A tyrosine on one strand of the target lay at the centre of the site, with two binder helices resting against it. The target was a DUF3303 domain-containing protein from Streptomycetaceae, and its partner was an 89-residue minibinder. All structures and binding outcomes here were computed, and none came from an experiment.

Target sequence: MRVLLTVQMDTEKANKAITGKTLAHTMKSVFERIKPEAAYFGTKDGMRTAYVVFELDEPSDIPTVAEPFFQDLGAKVTFMPVMNFDEVQAGLQKVGAS

Starting binder: SVTLEDLKEAARKNGFPEALLDEVEFVHEMGGVLGLTPEQLAAHLAFLKDGDEKDIINILINGPSKVSPKARREIEEMAASLEEIAKAS

Predicted structure:
């Protein structure tokens, strides 16, 4: 299932992780596992935030993705199912066919 | 590749306050993790300053053709600044 992962980082922990070069290590380690389709790094509500689109194979994978961000970055982590435009159209065709 | 100093200079040229330059460093470091192109870095910076979250999510899901006209202008201005600065470096 395609999901949007949002990682909103605690400012102090993110500062320490950037200075200590552990932020890039944490991101690279997670990204090697989940192989994101796309990612964006910016801010939300004045806090550093990563937006990551990837394929979530099973719900049991959620802790393996979320825990590094909880522990290392004190992050607020969300997973939201998403669809691209073609997937929305396909879904609406299914609704019309039922 | 785009150096951190070039990215900061492009940010300053586009009206970033000094207090926001730490976030430019964050974007530069993560851009290295993802192997972002200069144009992709320009988009990150444009949204860092004045980004609408809806535009960010739409680009991630549907690709860059779905940006608002305002977002496109800001990305293009940042990309032009980066290109000019990188040529002069």
């Amino acid at each position: 299932m395609r999901v949007l992962l949002t990682v909103q980082m605690d400012t102090e922990k993110a500062n320490k992780a950037i200075t200590g070069k552990t932020l890039a290590h944490t991101m690279k380690s997670v990204f090697e596992r989940i192989k994101p389709e796309a990612a964006y790094f910016g801010t939300k509500d004045g806090m550093r935030t990563a937006y990551v689109v990837f394929e979530l194979d099973e719900p049991s994978d959620i802790p393996t993705v979320a825990e590094p961000f909880f522990q290392d970055l004190g992050a607020k982590v969300t997973f939201m199912p998403v669809m691209n435009f073609d997937e929305v159209q396909a879904g609406l065709q299914k609704v019309g066919a039922s | 590749s785009v150096t951190l100093e070039d990215l900061k200079e492009a940010a300053r040229k586009n009206g970033f306050p000094e207090a926001l330059l730490d976030e430019v460093e964050f974007v530069h470091e993560m851009g290295g993790v993802l192997g972002l192109t200069p144009e992709q870095l320009a988009a990150h910076l444009a949204f860092l300053k004045d980004g609408d979250e809806k535009d960010i999510i739409n680009i991630l899901i549907n690709g860059p053709s779905k940006v608002s006209p305002k977002a496109r202008r800001e990305i293009e201005e940042m990309a032009a600044s980066l290109e000019e600065i990188a040529k002069a470096s």

That tyrosine was Y40. Below, names of this form denote target residues unless marked as the binder's, while numbered positions always belong to the binder. Each design was made from the current lead, the best design so far, and its substitutions were carried forward only if it took the lead.

The first design changed E to K at position 23, which had touched T43 and paired with R48, and I to T at position 56, which had rested on Y40 and Y51. It was far inferior by the score, with no reliable placement on the target. Repulsion from R48 or lost hydrophobic packing may have been responsible.

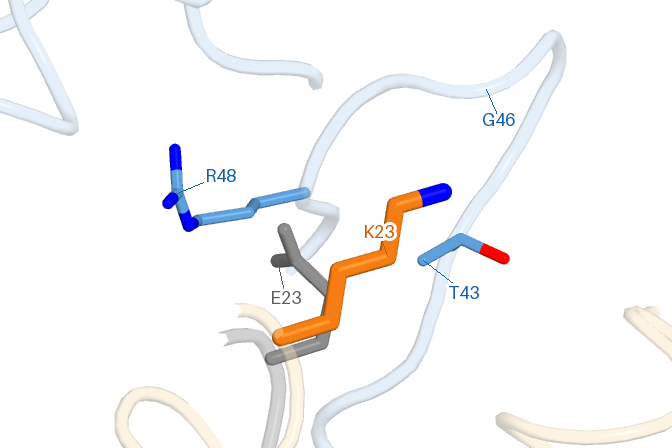
E to K at position 23 near target T43, G46 and R48, with the old side chain gray, the new one orange and target residues blue. Only one of the repeated predictions is pictured each time, with dashes for its possible hydrogen bonds; a bond that most other predictions lack is treated as absent in the text.

Next came I to M at position 59, a helix 4 site without consistent target contact. Superior by the score, this design became the current lead. The methionine reached Y40, probably because it was longer and more flexible.

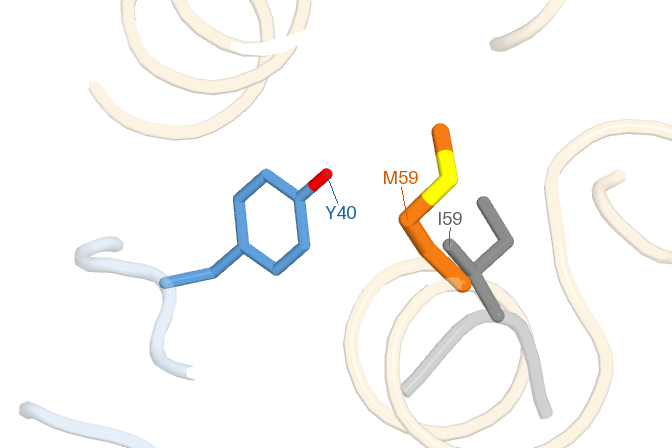
I to M at position 59, with target Y40.

In helix 3, F to P at position 47 replaced a ring that lay against Y40. The score rated this far inferior, and no dependable binding mode emerged. Proline, lacking a backbone NH, probably disturbed the helix besides removing the aromatic contact.

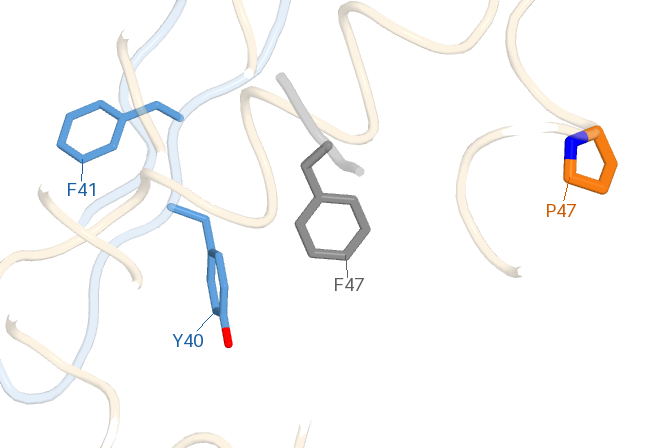
F to P at position 47, overlaid on the earlier pose beside target Y40 and F41.

The same neighbour of Y40 was changed from F to W at position 47. The result was inferior. Tryptophan still met Y40, so the contacts left the loss unexplained.

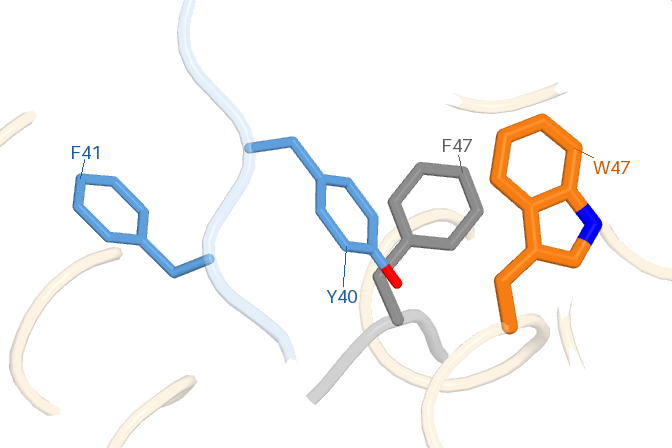
F to W at position 47, with target Y40 and F41.

L to F at position 36 altered a loop residue with no regular target partner. This design proved superior and took the lead. The new ring settled against F41, plausibly covering more nonpolar surface.

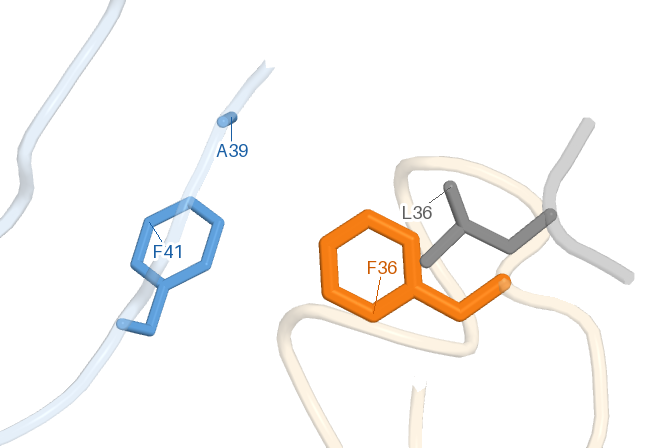
L to F at position 36, with target A39 and F41.

L to I at position 48 was combined with L to Y at position 60. The former leucine had touched G42 and made a backbone hydrogen bond to Y40; the latter had covered A38, A39, Y40 and Y51. By the score the pair was far inferior, and its placement was uncertain. A beta-branched residue may have strained helix 3, or tyrosine may have crowded the target's strands.

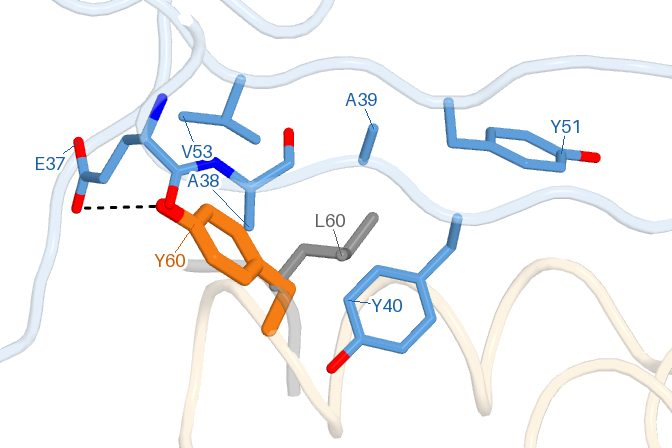
L to Y at position 60, with target E37 through Y40, Y51 and V53.

Helix 2 received V to K at position 27, which had grazed F41, and E to L at position 29, which had brushed I18, K21 and A24. The design was far inferior and yielded no convincing complex. Burying a charge near F41 was one possible cause, and losing an acid near K21 another.

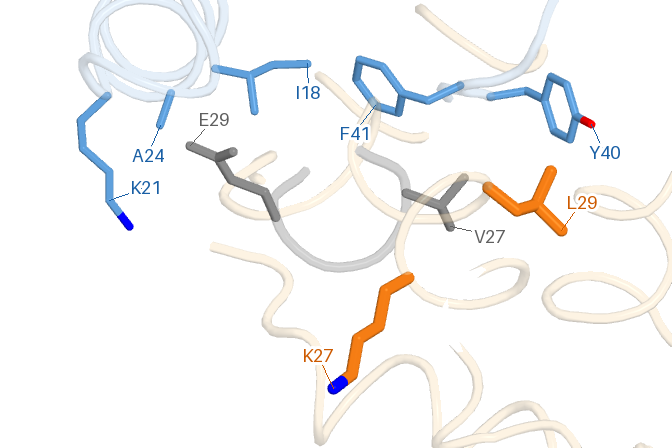
V to K at position 27 and E to L at position 29, overlaid on the earlier pose near target I18, K21, A24 and F41.

V to F at position 33 enlarged a neighbour of A24 and K28, while L to A at position 60 trimmed the side chain over A38 through Y40 and Y51. The combination was superior by the score and became the current lead. Phenylalanine met K28, F31 and E32, and alanine kept only Y40. Binder D22 gained I18, binder E25 paired with K21, and binder F26 exchanged M9 and R48 for A24. Helix 2 may have seated better on the target's helix, though neither substitution was tested alone.

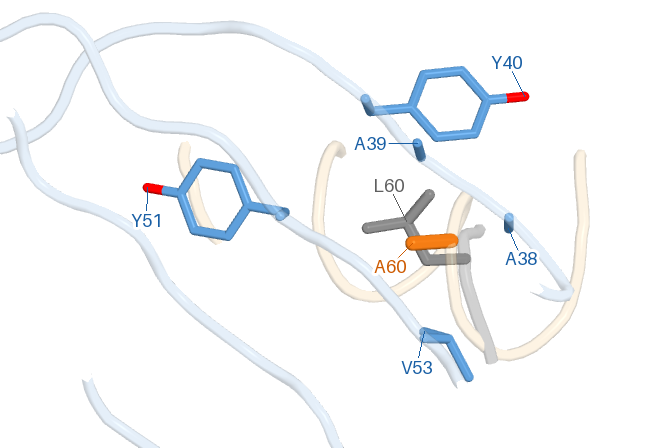
L to A at position 60, with target A38 through Y40, Y51 and V53.

E to D at position 23 shortened the partner of R48. With it came H to N at position 44, where histidine had touched Y40 and F41 and hydrogen-bonded to the F41 backbone. The lead passed to this superior design. Both the salt bridge and the hydrogen bond survived, while binder L34 gained P36 and binder A43 gained Y40. Together, the smaller side chains perhaps allowed a closer fit.

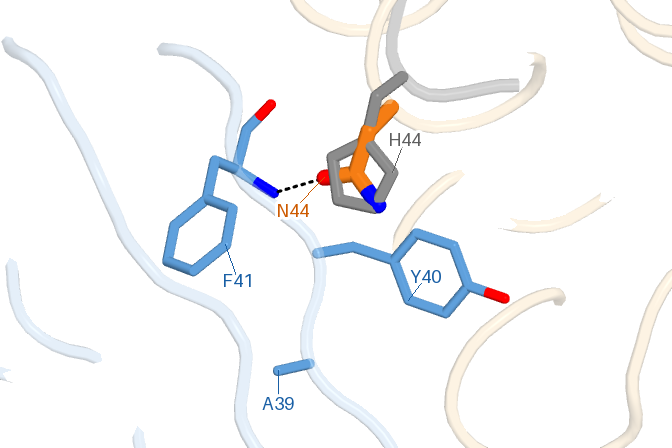
H to N at position 44, with target A39, Y40 and F41.

Q to E at position 40, at the fringe of Y40, accompanied N to Y at position 44, the partner of the F41 backbone. This was far inferior by the score. Tyrosine bonded to the A39 backbone instead, and the contacts just gained by binder L34 and A43 disappeared. Its bulk may have held the surfaces apart, although the added charge could also have mattered.

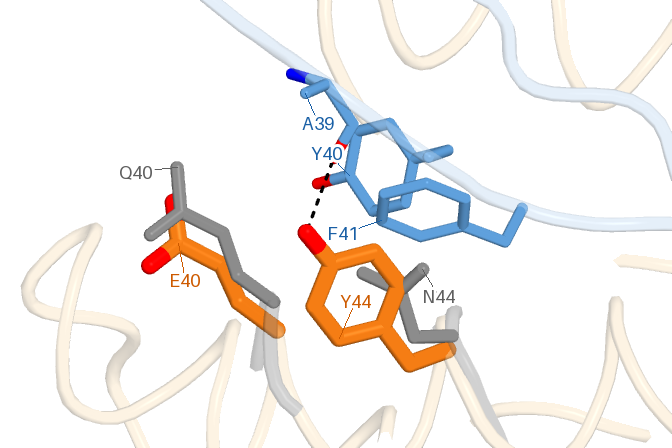
N to Y at position 44 and Q to E at position 40, with target A39, Y40 and F41.

E to K at position 53 replaced an acid that had formed a salt bridge with K44 and a hydrogen bond with Y51. A far inferior design resulted. Lysine only skimmed T43, the binder shifted, and the salt bridge to K21 also broke. Charge reversal beside K44 had probably removed an anchor.

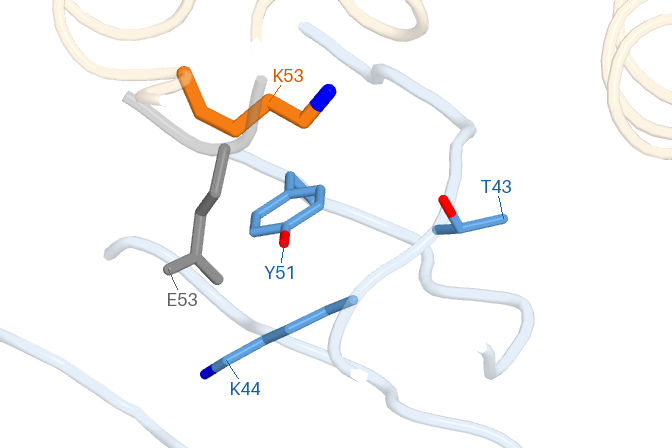
E to K at position 53, with target T43, K44 and Y51.

F to L at position 36 restored the original residue where the ring now only grazed A39 and F41. The score was essentially level, so the current lead kept phenylalanine. Leucine found no lasting contact, suggesting that the ring mattered less in the remodelled interface.

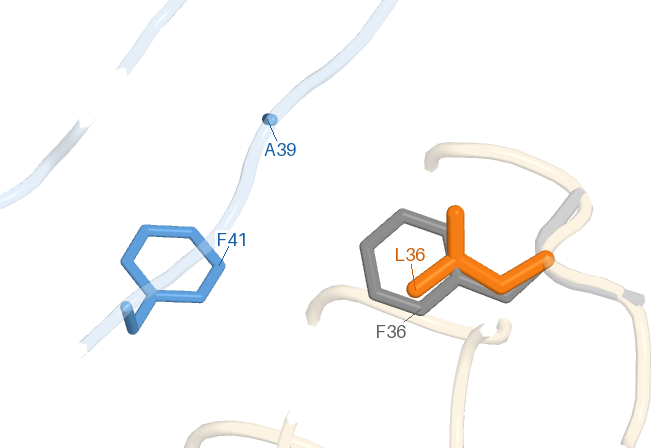
F to L at position 36, with target A39 and F41.

F to A at position 33 removed the ring against K28, F31 and E32, and A to Y at position 60 enlarged a neighbour of Y40. This design scored as far inferior. Alanine scarcely reached K28, tyrosine lay on E37, A38 and V53, and binder E53 lost its hydrogen bond to Y51. Lost packing and crowding could both have contributed.

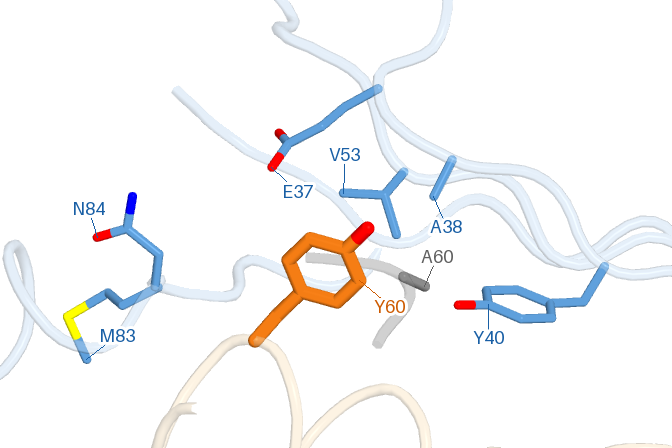
A to Y at position 60 near target E37, A38 and V53, with the old binder overlaid on the new pose.

That ring was also replaced by F to E at position 33, alongside Q to E at position 40, which had lightly touched Y40. The pair was inferior by the score. Binder E33 retained K28 but sat near the like charge of E32, a plausible penalty that could not be separated from the other substitution.

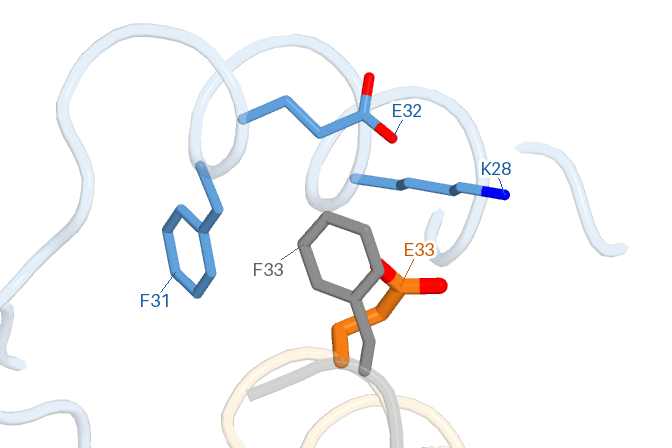
F to E at position 33, with target K28, F31 and E32.

F to M at position 47, against Y40, was joined by E to D at position 53, against K44 and Y51. The design came out inferior. Methionine merely brushed F41 and G42, while aspartate kept the salt bridge but not the hydrogen bond to Y51. Either the missing ring or the shorter reach might have explained it.

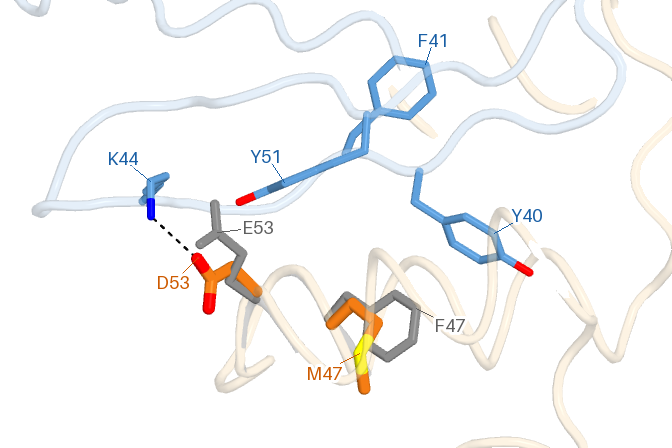
E to D at position 53 and F to M at position 47, with target Y40, F41, K44 and Y51.

D to Q at position 22, beside I18, came with N to E at position 62, which had touched N84 and bonded to the F85 backbone. The score hardly moved, and neither was kept. The new residues preserved those contacts, suggesting some tolerance of charge at both sites.

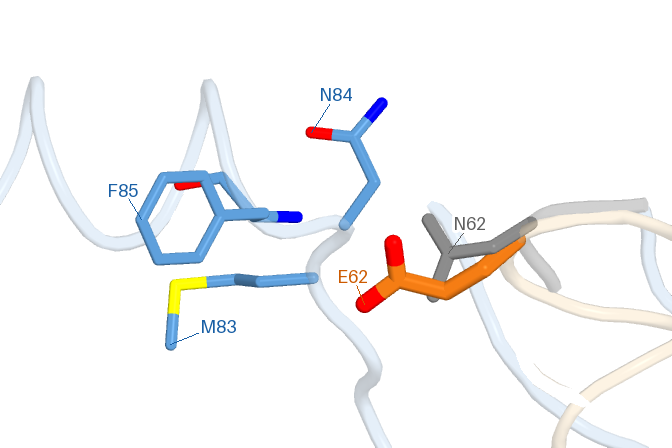
N to E at position 62, with target M83, N84 and F85.

I to L at position 61 reshaped the side chain on V82 and N84. It roughly tied with the current lead, which stayed. Leucine met V53 and V82, apparently an even trade.

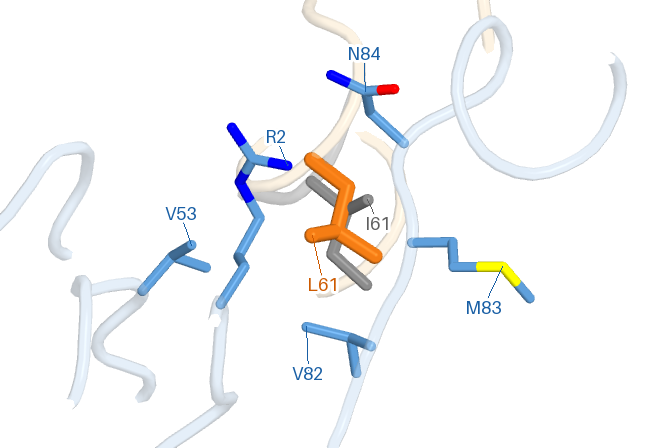
I to L at position 61, with target R2, V53 and V82 through N84.

E to F at position 53 removed the acid facing K44 and Y51, and I to H at position 61 altered the contact with V82 and N84. The design was far inferior by the score and could not be placed reliably. Losing the salt bridge was a likely cause, perhaps compounded by a polar ring beside V82.

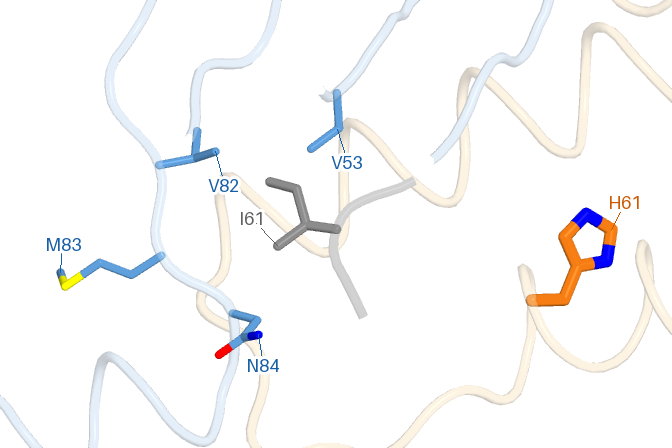
I to H at position 61, overlaid on the earlier pose near target V53 and V82 through N84.

The best design overall was the ninth, far superior to the start in predicted binding and with a confidently modelled interface. Its new binder residues were D23, F33, F36, N44, M59 and A60.

Final binder: SVTLEDLKEAARKNGFPEALLDDVEFVHEMGGFLGFTPEQLAANLAFLKDGDEKDIINMAINGPSKVSPKARREIEEMAASLEEIAKAS

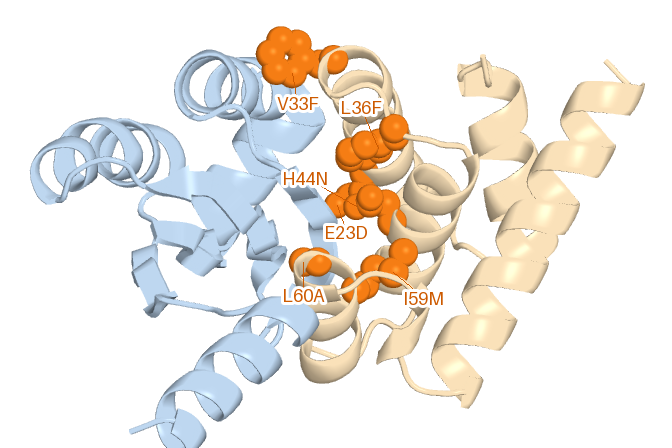
The final complex, with the target pale blue, the binder pale orange and the changed side chains as orange spheres.

The predictions favored surrounding target Y40 with phenylalanine at position 47, methionine at 59 and compact residues at 44 and 60, with position 44 still bonding to the F41 backbone. Binder F26, M30, F33 and L34 supplied nonpolar cover for the patch around target M27, F31 and F41. Acids suited the target's basic residues: glutamate at position 53 reached both K44 and Y51, and either acid at 23 paired with R48. Position 61 accepted isoleucine or leucine. The predictions disfavored proline or tryptophan at 47 and lysine at 53. Less certainly, because the substitutions came in pairs, they also argued against tyrosine at 44 or 60, lysine at 23 or 27, and alanine or glutamate at 33.